Fitting a nanobody to a bacterial toxin

This site poses a problem of mixed chemistry. Hydrophobic and aromatic side chains lie among charged ones and stretches of exposed backbone, so a binder must cover greasy surface without stranding polar groups. The target is a bacterial toxin, possibly a single domain of it, and the binder is a nanobody (VHH).

Target sequence: MRVVKETFGFDWDEGNREKPRSHGLTPEETEEAFFDENKVAFADWKHSAKEQRITLLGKTKKGRLLNITYMIRAKKIRIITARPINRKEVALYEKAA

Starting nanobody: DVQLVESGGGSVQAGGSLRLSCAASGRTSRILTMAWFRQAPGKEREFVVAIDFSIGRTSYADSVKGRFTISVDNAKDTVYLQMNSLKPEDTAVYYCAAGELVSPKEESYQYWGLGTQVTVSS

All structures and effects here are computed predictions, and none has been checked at the bench. Numbering runs sequentially along each chain, not by an antibody scheme.

Initially, the nanobody's CDR1 loop lies against the target's Met1, Phe42 and Trp45. CDR2 reaches target residues Val4, Phe34 and Tyr70, and its Asp52 forms a salt bridge with the target's Lys39. CDR3 meets the strand around the target's Ala41 and the tail ending at Ala97. Every replacement is in the nanobody, and each design is built on and compared with the incumbent, the best so far.

What does p.Arg30Phe + p.Phe53Tyr + p.Leu101Tyr + p.Ser103Gly do across the three loops? The design underperforms in silico and cannot be placed reliably. In the incumbent, Arg30 rests on the target's Trp45, Phe53 on its Val4, and Leu101 on its Val40 and Phe42, while Ser103 is peripheral. The new rings may fit poorly or glycine may loosen CDR3, but their effects cannot be separated.

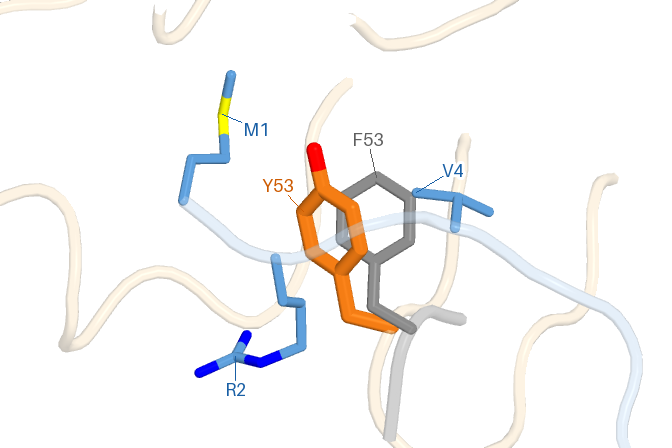
The p.Phe53Tyr replacement near target Met1, Arg2 and Val4, with the old side chain gray, the new one orange and target residues blue. Only one of the repeated predictions is pictured each time, with dashes for its possible hydrogen bonds; the text follows the consensus of the predictions, so the two can differ.

How does p.Phe53His + p.Gly56Ala + p.Arg57Trp fare in CDR2? The modelled interface deteriorates, leaving the binding mode uncertain. Histidine brings polarity to a position facing the target's Val4. Gly56 and Arg57 only skirt the target, near its Lys5 and Phe35 respectively, and both become bulkier. Any of these replacements could be responsible.

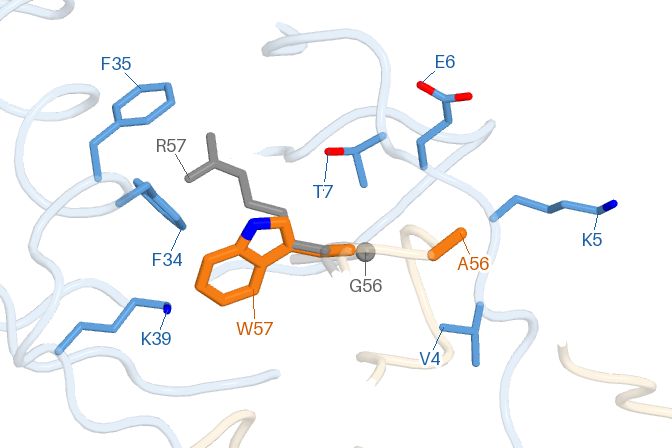
The p.Arg57Trp + p.Gly56Ala replacements, laid onto the earlier pose, near target Val4 to Thr7, Phe34 and Phe35.

What happens with p.Arg57Ser alone? The result is a predicted loss, with no dependable pose. Arg57 merely grazes the target's Phe35, so the contacts explain little. Serine may be too short to cover that ring.

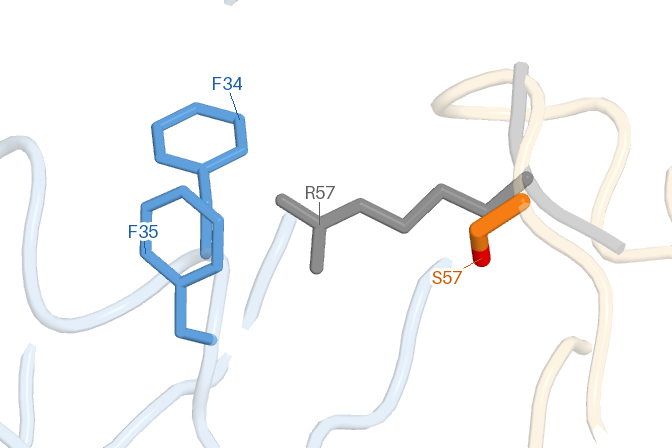
The p.Arg57Ser replacement beside target Phe34 and Phe35.

What is the effect of p.Ile55Arg in CDR2? It underperforms in silico, and its placement is unresolved. Ile55 lies against the target's Phe34 and Lys39, with a backbone hydrogen bond to its Thr7. Arginine probably brings unwelcome charge into a largely hydrophobic spot beside a lysine.

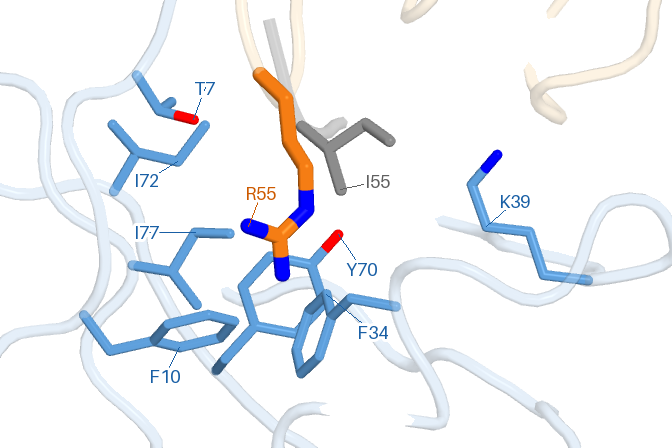
The p.Ile55Arg replacement, laid onto the earlier pose, among target Thr7, Phe34, Lys39, Tyr70 and Ile77.

And p.Ser54Asn, one position earlier? The modelled interface deteriorates, and no trustworthy arrangement emerges. Ser54 nestles against the target's Ile54 and makes a backbone hydrogen bond to its Tyr70. Asparagine's longer, polar amide may be hard to accommodate there.

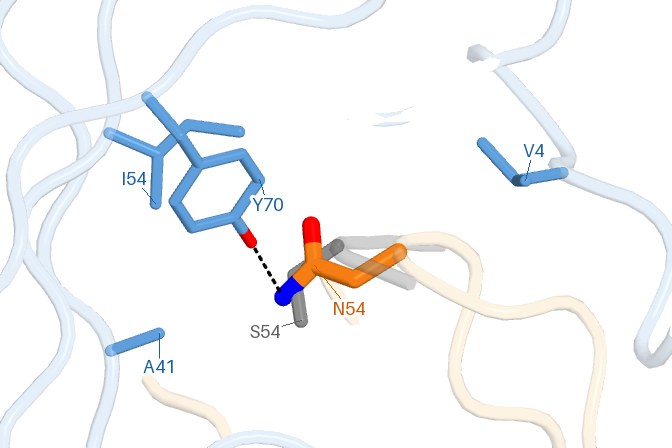
The p.Ser54Asn replacement near target Val4, Ala41, Ile54 and Tyr70.

What comes of p.Phe53Leu + p.Pro104Ile + p.Lys105Arg? This design outperforms in silico and becomes the incumbent. Where Phe53 leaned on the target's Val4, Leu53 forms a backbone-to-backbone hydrogen bond with it and touches its Met1 and Val3. Arg105 keeps lysine's hydrogen bond to the target's Lys95 backbone and adds one to that of Ala97, as suits a group rich in donors. Ile104 gives up proline's contact with the target's Ala97 and only brushes its Glu37 and Asn38.

Elsewhere, the nanobody's Asp52 settles against the target's Lys39, Ile55 against Thr7, and Ser54 gains a hydrogen bond to Tyr70. Contacts with the target's Gln52 and Ile54 disappear. The credit belongs to the set as a whole.

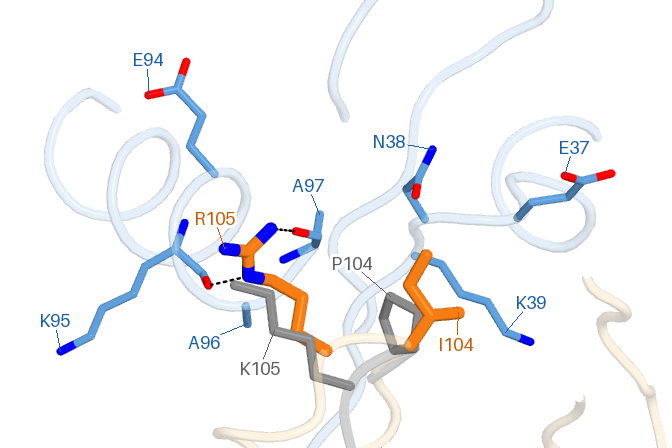
The p.Lys105Arg + p.Pro104Ile replacements near target Glu37 to Lys39 and Glu94 to Ala97.

How does CDR1 respond to p.Arg30Asn? With a predicted loss. Asparagine still contacts the target's Trp45, but the nanobody's Asp52 no longer nestles against the target's Lys39. Arginine's long, cationic side chain may suit the tryptophan ring better and help position the neighbouring loop.

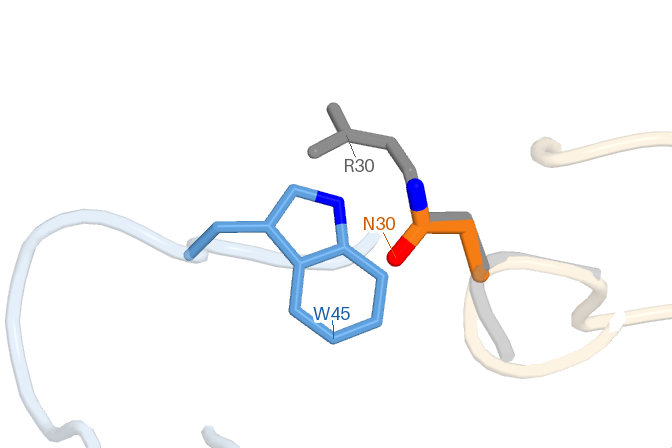
The p.Arg30Asn replacement beside target Trp45.

What does p.Arg105Phe do in CDR3? The modelled interface deteriorates sharply, and the pose becomes unreliable. Arg105 lies along the target's tail, hydrogen bonding to the backbone of Lys95 and Ala97. A phenyl ring has no donors with which to do this.

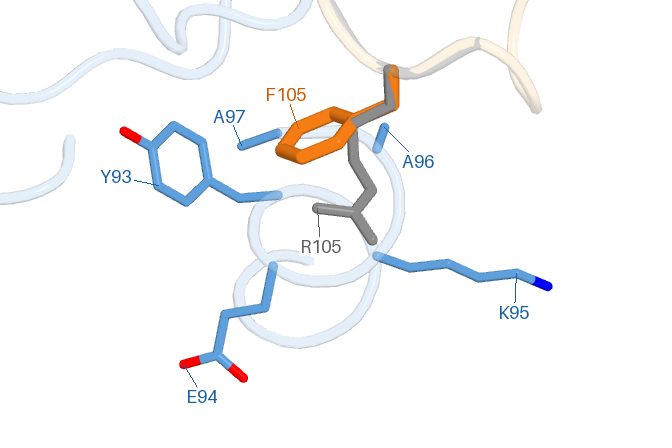
The p.Arg105Phe replacement, laid onto the earlier pose, near target Tyr93 to Ala97.

What about p.Arg105Met at the same position? It brings a large predicted loss, again without a settled pose. Methionine is long and flexible but has neither charge nor side-chain donors. Since lysine and arginine both bond to the target's tail, the likely requirement is a positively charged, hydrogen-bonding tip.

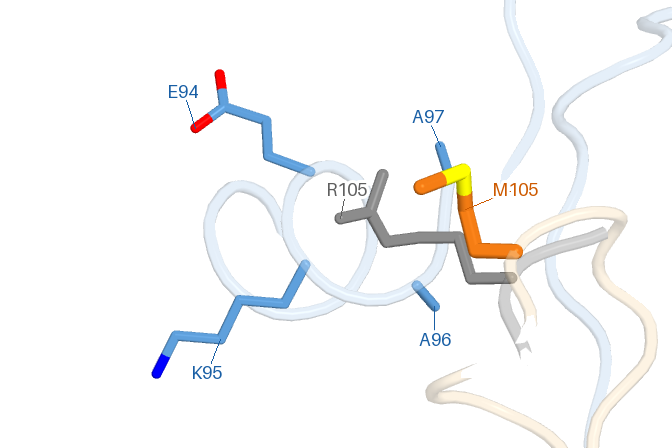
The p.Arg105Met replacement near target Glu94 to Ala97.

Where does p.Ile104Thr lead? The design underperforms badly in silico and cannot be positioned with confidence. Ile104 has only glancing contact with the target's Glu37 and Asn38, which does not explain so large an effect. Proline and isoleucine are both nonpolar, so this position may help shape CDR3 in a way threonine cannot.

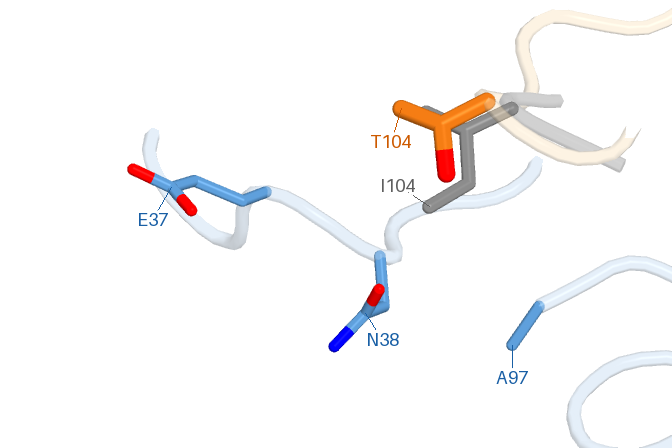
The p.Ile104Thr replacement near target Glu37, Asn38 and Ala97.

What follows from p.Ser54Thr in CDR2? The modelled interface improves, and the replacement is carried forward. Threonine keeps serine's hydrogen bond to the target's Tyr70 and restores contact with the target's Ile54. Unlike asparagine, it retains a short hydroxyl side chain, and its extra methyl plausibly fills a small hydrophobic gap.

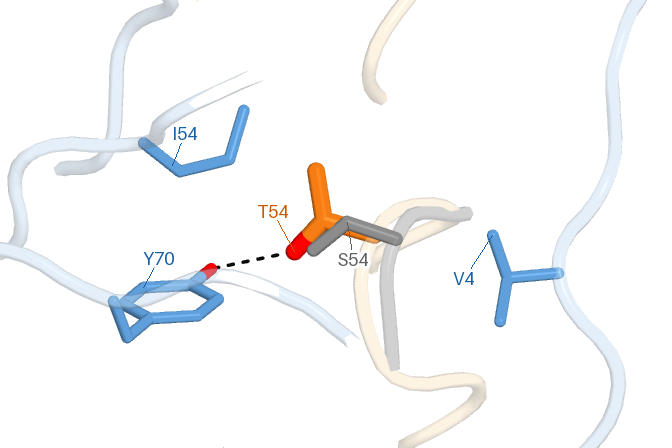
The p.Ser54Thr replacement near target Val4, Ile54 and Tyr70.

How does p.Val102Ala in CDR3 compare? The predicted loss is large, with no convincing pose. Val102 sits against the target's Ala41 and pairs with its backbone. Alanine could in principle make the same hydrogen bond, so valine's branched side chain probably supplies needed surface and favors the extended shape for pairing.

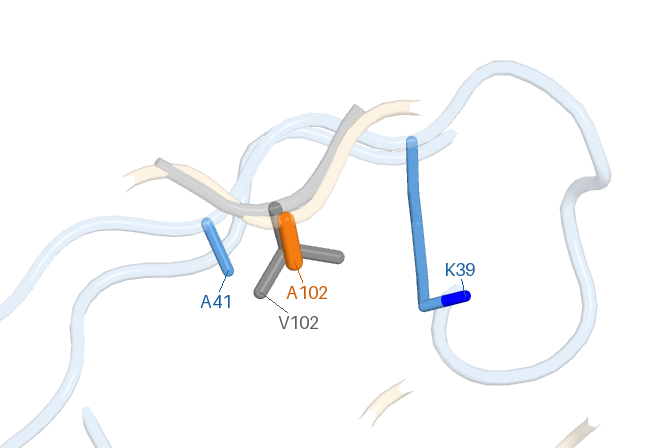
The p.Val102Ala replacement beside target Lys39 and Ala41.

What of its neighbour, with p.Leu101Arg? The design performs about equally in silico, and the incumbent stays. Leucine's contact with the target's Val40 gives way to contact with its Ala97 and a hydrogen bond to that residue's backbone. One interaction apparently offsets the other.

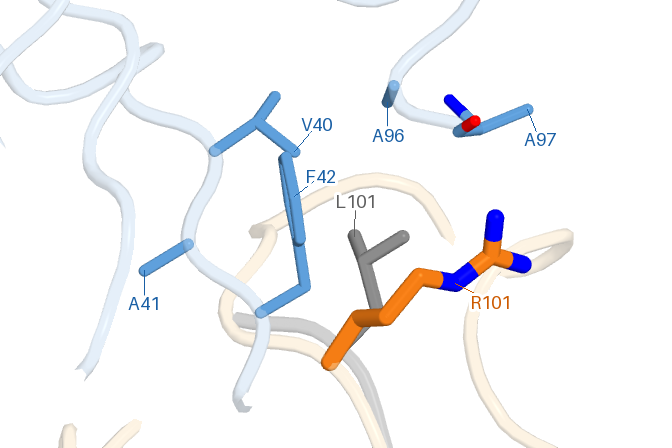
The p.Leu101Arg replacement near target Val40, Phe42, Ala96 and Ala97.

And p.Leu101Ile instead? It yields a predicted gain and joins the incumbent. The contacts do not show why: leucine rests on the target's Val40, whereas isoleucine only skims Val40, Ala41 and Phe42. Branching close to the backbone might steady the adjacent pairing made by the nanobody's Val102.

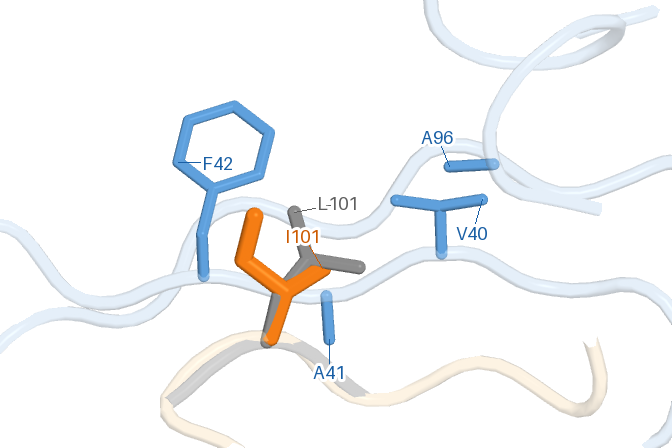
The p.Leu101Ile replacement near target Val40, Ala41, Phe42 and Ala96.

What results from p.Leu32Val + p.Leu53Lys + p.Thr54Pro + p.Ile55Thr? The modelled interface deteriorates severely, and no clear binding mode remains. Valine shortens a CDR1 side chain lying on the target's Phe42, Ala43 and Trp45. In CDR2, lysine puts charge by the target's Val3, proline removes the hydroxyl near its Tyr70, and threonine offers less hydrophobic surface to its Ile77. Each is a plausible cause, but none is isolated.

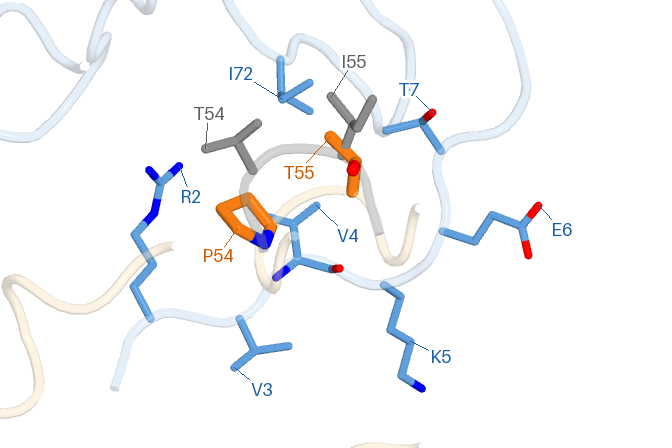
The p.Ile55Thr + p.Thr54Pro replacements, laid onto the earlier pose, near target Arg2 to Thr7 and Ile72.

What does p.Thr28Ile do in CDR1? The prediction is essentially unchanged, so threonine stays. Thr28 touches the target's Met1 and hydrogen bonds to its backbone, while isoleucine makes only faint contact. That bond at the chain's end appears dispensable.

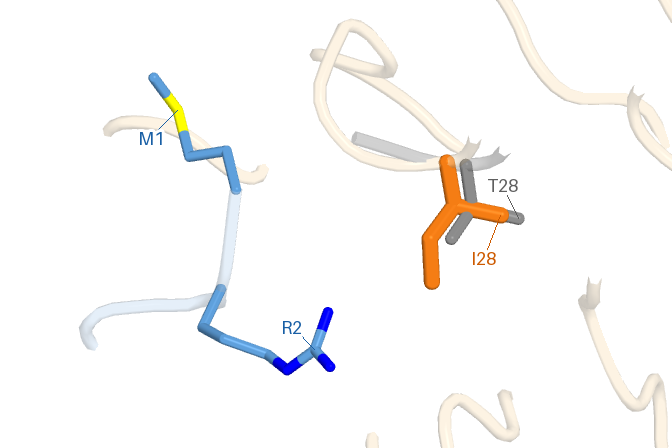
The p.Thr28Ile replacement beside target Met1 and Arg2.

How does p.Ser29Asn + p.Leu53Phe + p.Gly56Ser + p.Arg57Pro turn out? It underperforms by a wide margin in silico. Phe53 keeps contact with the target's Val3 but loses the backbone bond to its Val4. Ser56 now meets the target's Lys39, Pro57 touches its Phe35 as arginine did, and position 29 remains marginal. The nanobody's Thr28 also loses its bond to the target's Met1, while Asp52 and Ile55 lose close contact with target Lys39 and Tyr70 respectively. CDR2 seems to shift, though no single replacement can be blamed.

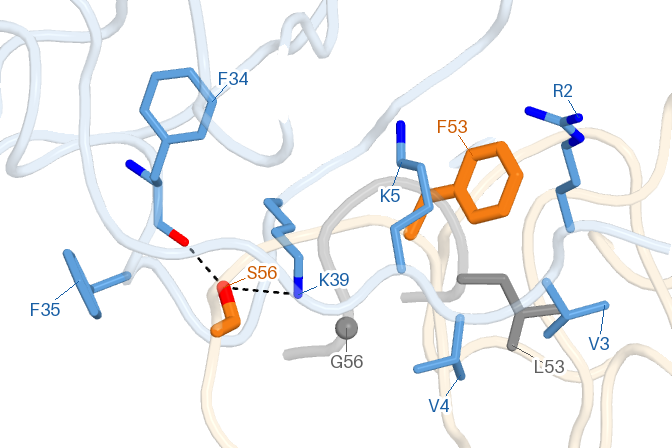
The p.Leu53Phe + p.Gly56Ser replacements near target Arg2 to Lys5, Phe34, Phe35 and Lys39.

What is the outcome of p.Arg57Tyr + p.Glu106Leu + p.Gln110Gly? The modelled interface holds level, and the set is not kept. Tyrosine takes over arginine's contact with the target's Phe35, and the nanobody's Gly56 gains a backbone bond to the target's Val4. CDR3 positions 106 and 110 make no lasting target contact before or after.

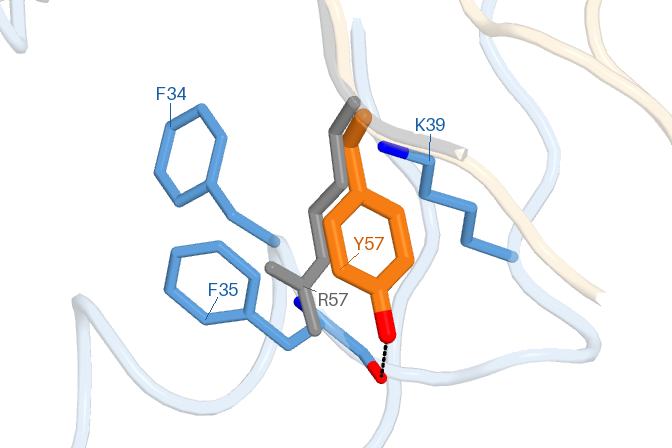
The p.Arg57Tyr replacement near target Phe34, Phe35 and Lys39.

And what of p.Thr33Ala + p.Arg57Tyr + p.Gly99Ser + p.Ser108Ala? The design outperforms in silico, and all four replacements are kept. Tyr57 again lies against the target's Phe35, a reasonable aromatic pairing. Positions 33 in CDR1 and 99 in CDR3 stay clear of the target, and 108 still just grazes its Ala96. Because tyrosine also appears in the preceding, level design, it cannot be credited alone. The others may act through loop shape, which the contacts do not reveal.

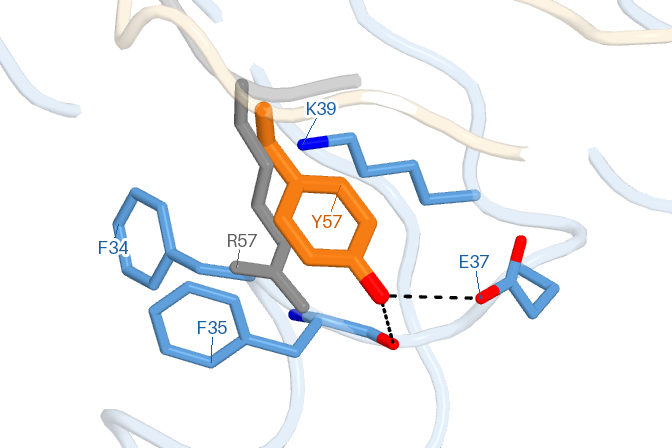
The p.Arg57Tyr replacement near target Phe34, Phe35, Glu37 and Lys39.

This design is the best overall, with a confidently modelled interface and a large predicted gain over the start. It carries p.Thr33Ala + p.Phe53Leu + p.Ser54Thr + p.Arg57Tyr + p.Gly99Ser + p.Leu101Ile + p.Pro104Ile + p.Lys105Arg + p.Ser108Ala.

Final nanobody: DVQLVESGGGSVQAGGSLRLSCAASGRTSRILAMAWFRQAPGKEREFVVAIDLTIGYTSYADSVKGRFTISVDNAKDTVYLQMNSLKPEDTAVYYCAASEIVSIREEAYQYWGLGTQVTVSS

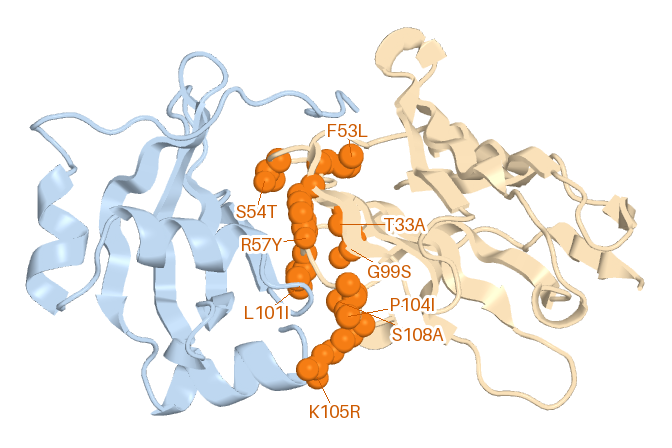
The whole final complex, with the target pale blue, the nanobody pale orange and side chains that differ from the start as orange spheres.

The predictions favor a CDR2 that combines compact hydrophobic side chains with well-placed polar groups. Nanobody Thr54 offers a hydroxyl to the target's Tyr70 and a methyl to its Ile54, while Ile55 covers its Phe34, Tyr70 and Ile77. Leu53 meets the target's Val3, Asp52 pairs with its Lys39, and a large residue at 57, tyrosine or arginine, lies on its Phe35. In CDR1, Arg30 and Leu32 cover the target's Trp45 and Phe42.

In CDR3, the models prefer branched hydrophobic residues at 101, 102 and 104, with Val102 paired to the target's Ala41 backbone. They also favor a cationic donor at 105 for the backbone of the target's tail, where the final Arg105 bonds to Glu94. The nanobody replacements they disfavor individually are a hydrophobic residue at 105, alanine at 102, threonine at 104, arginine at 55, serine at 57, and asparagine at 30 or 54.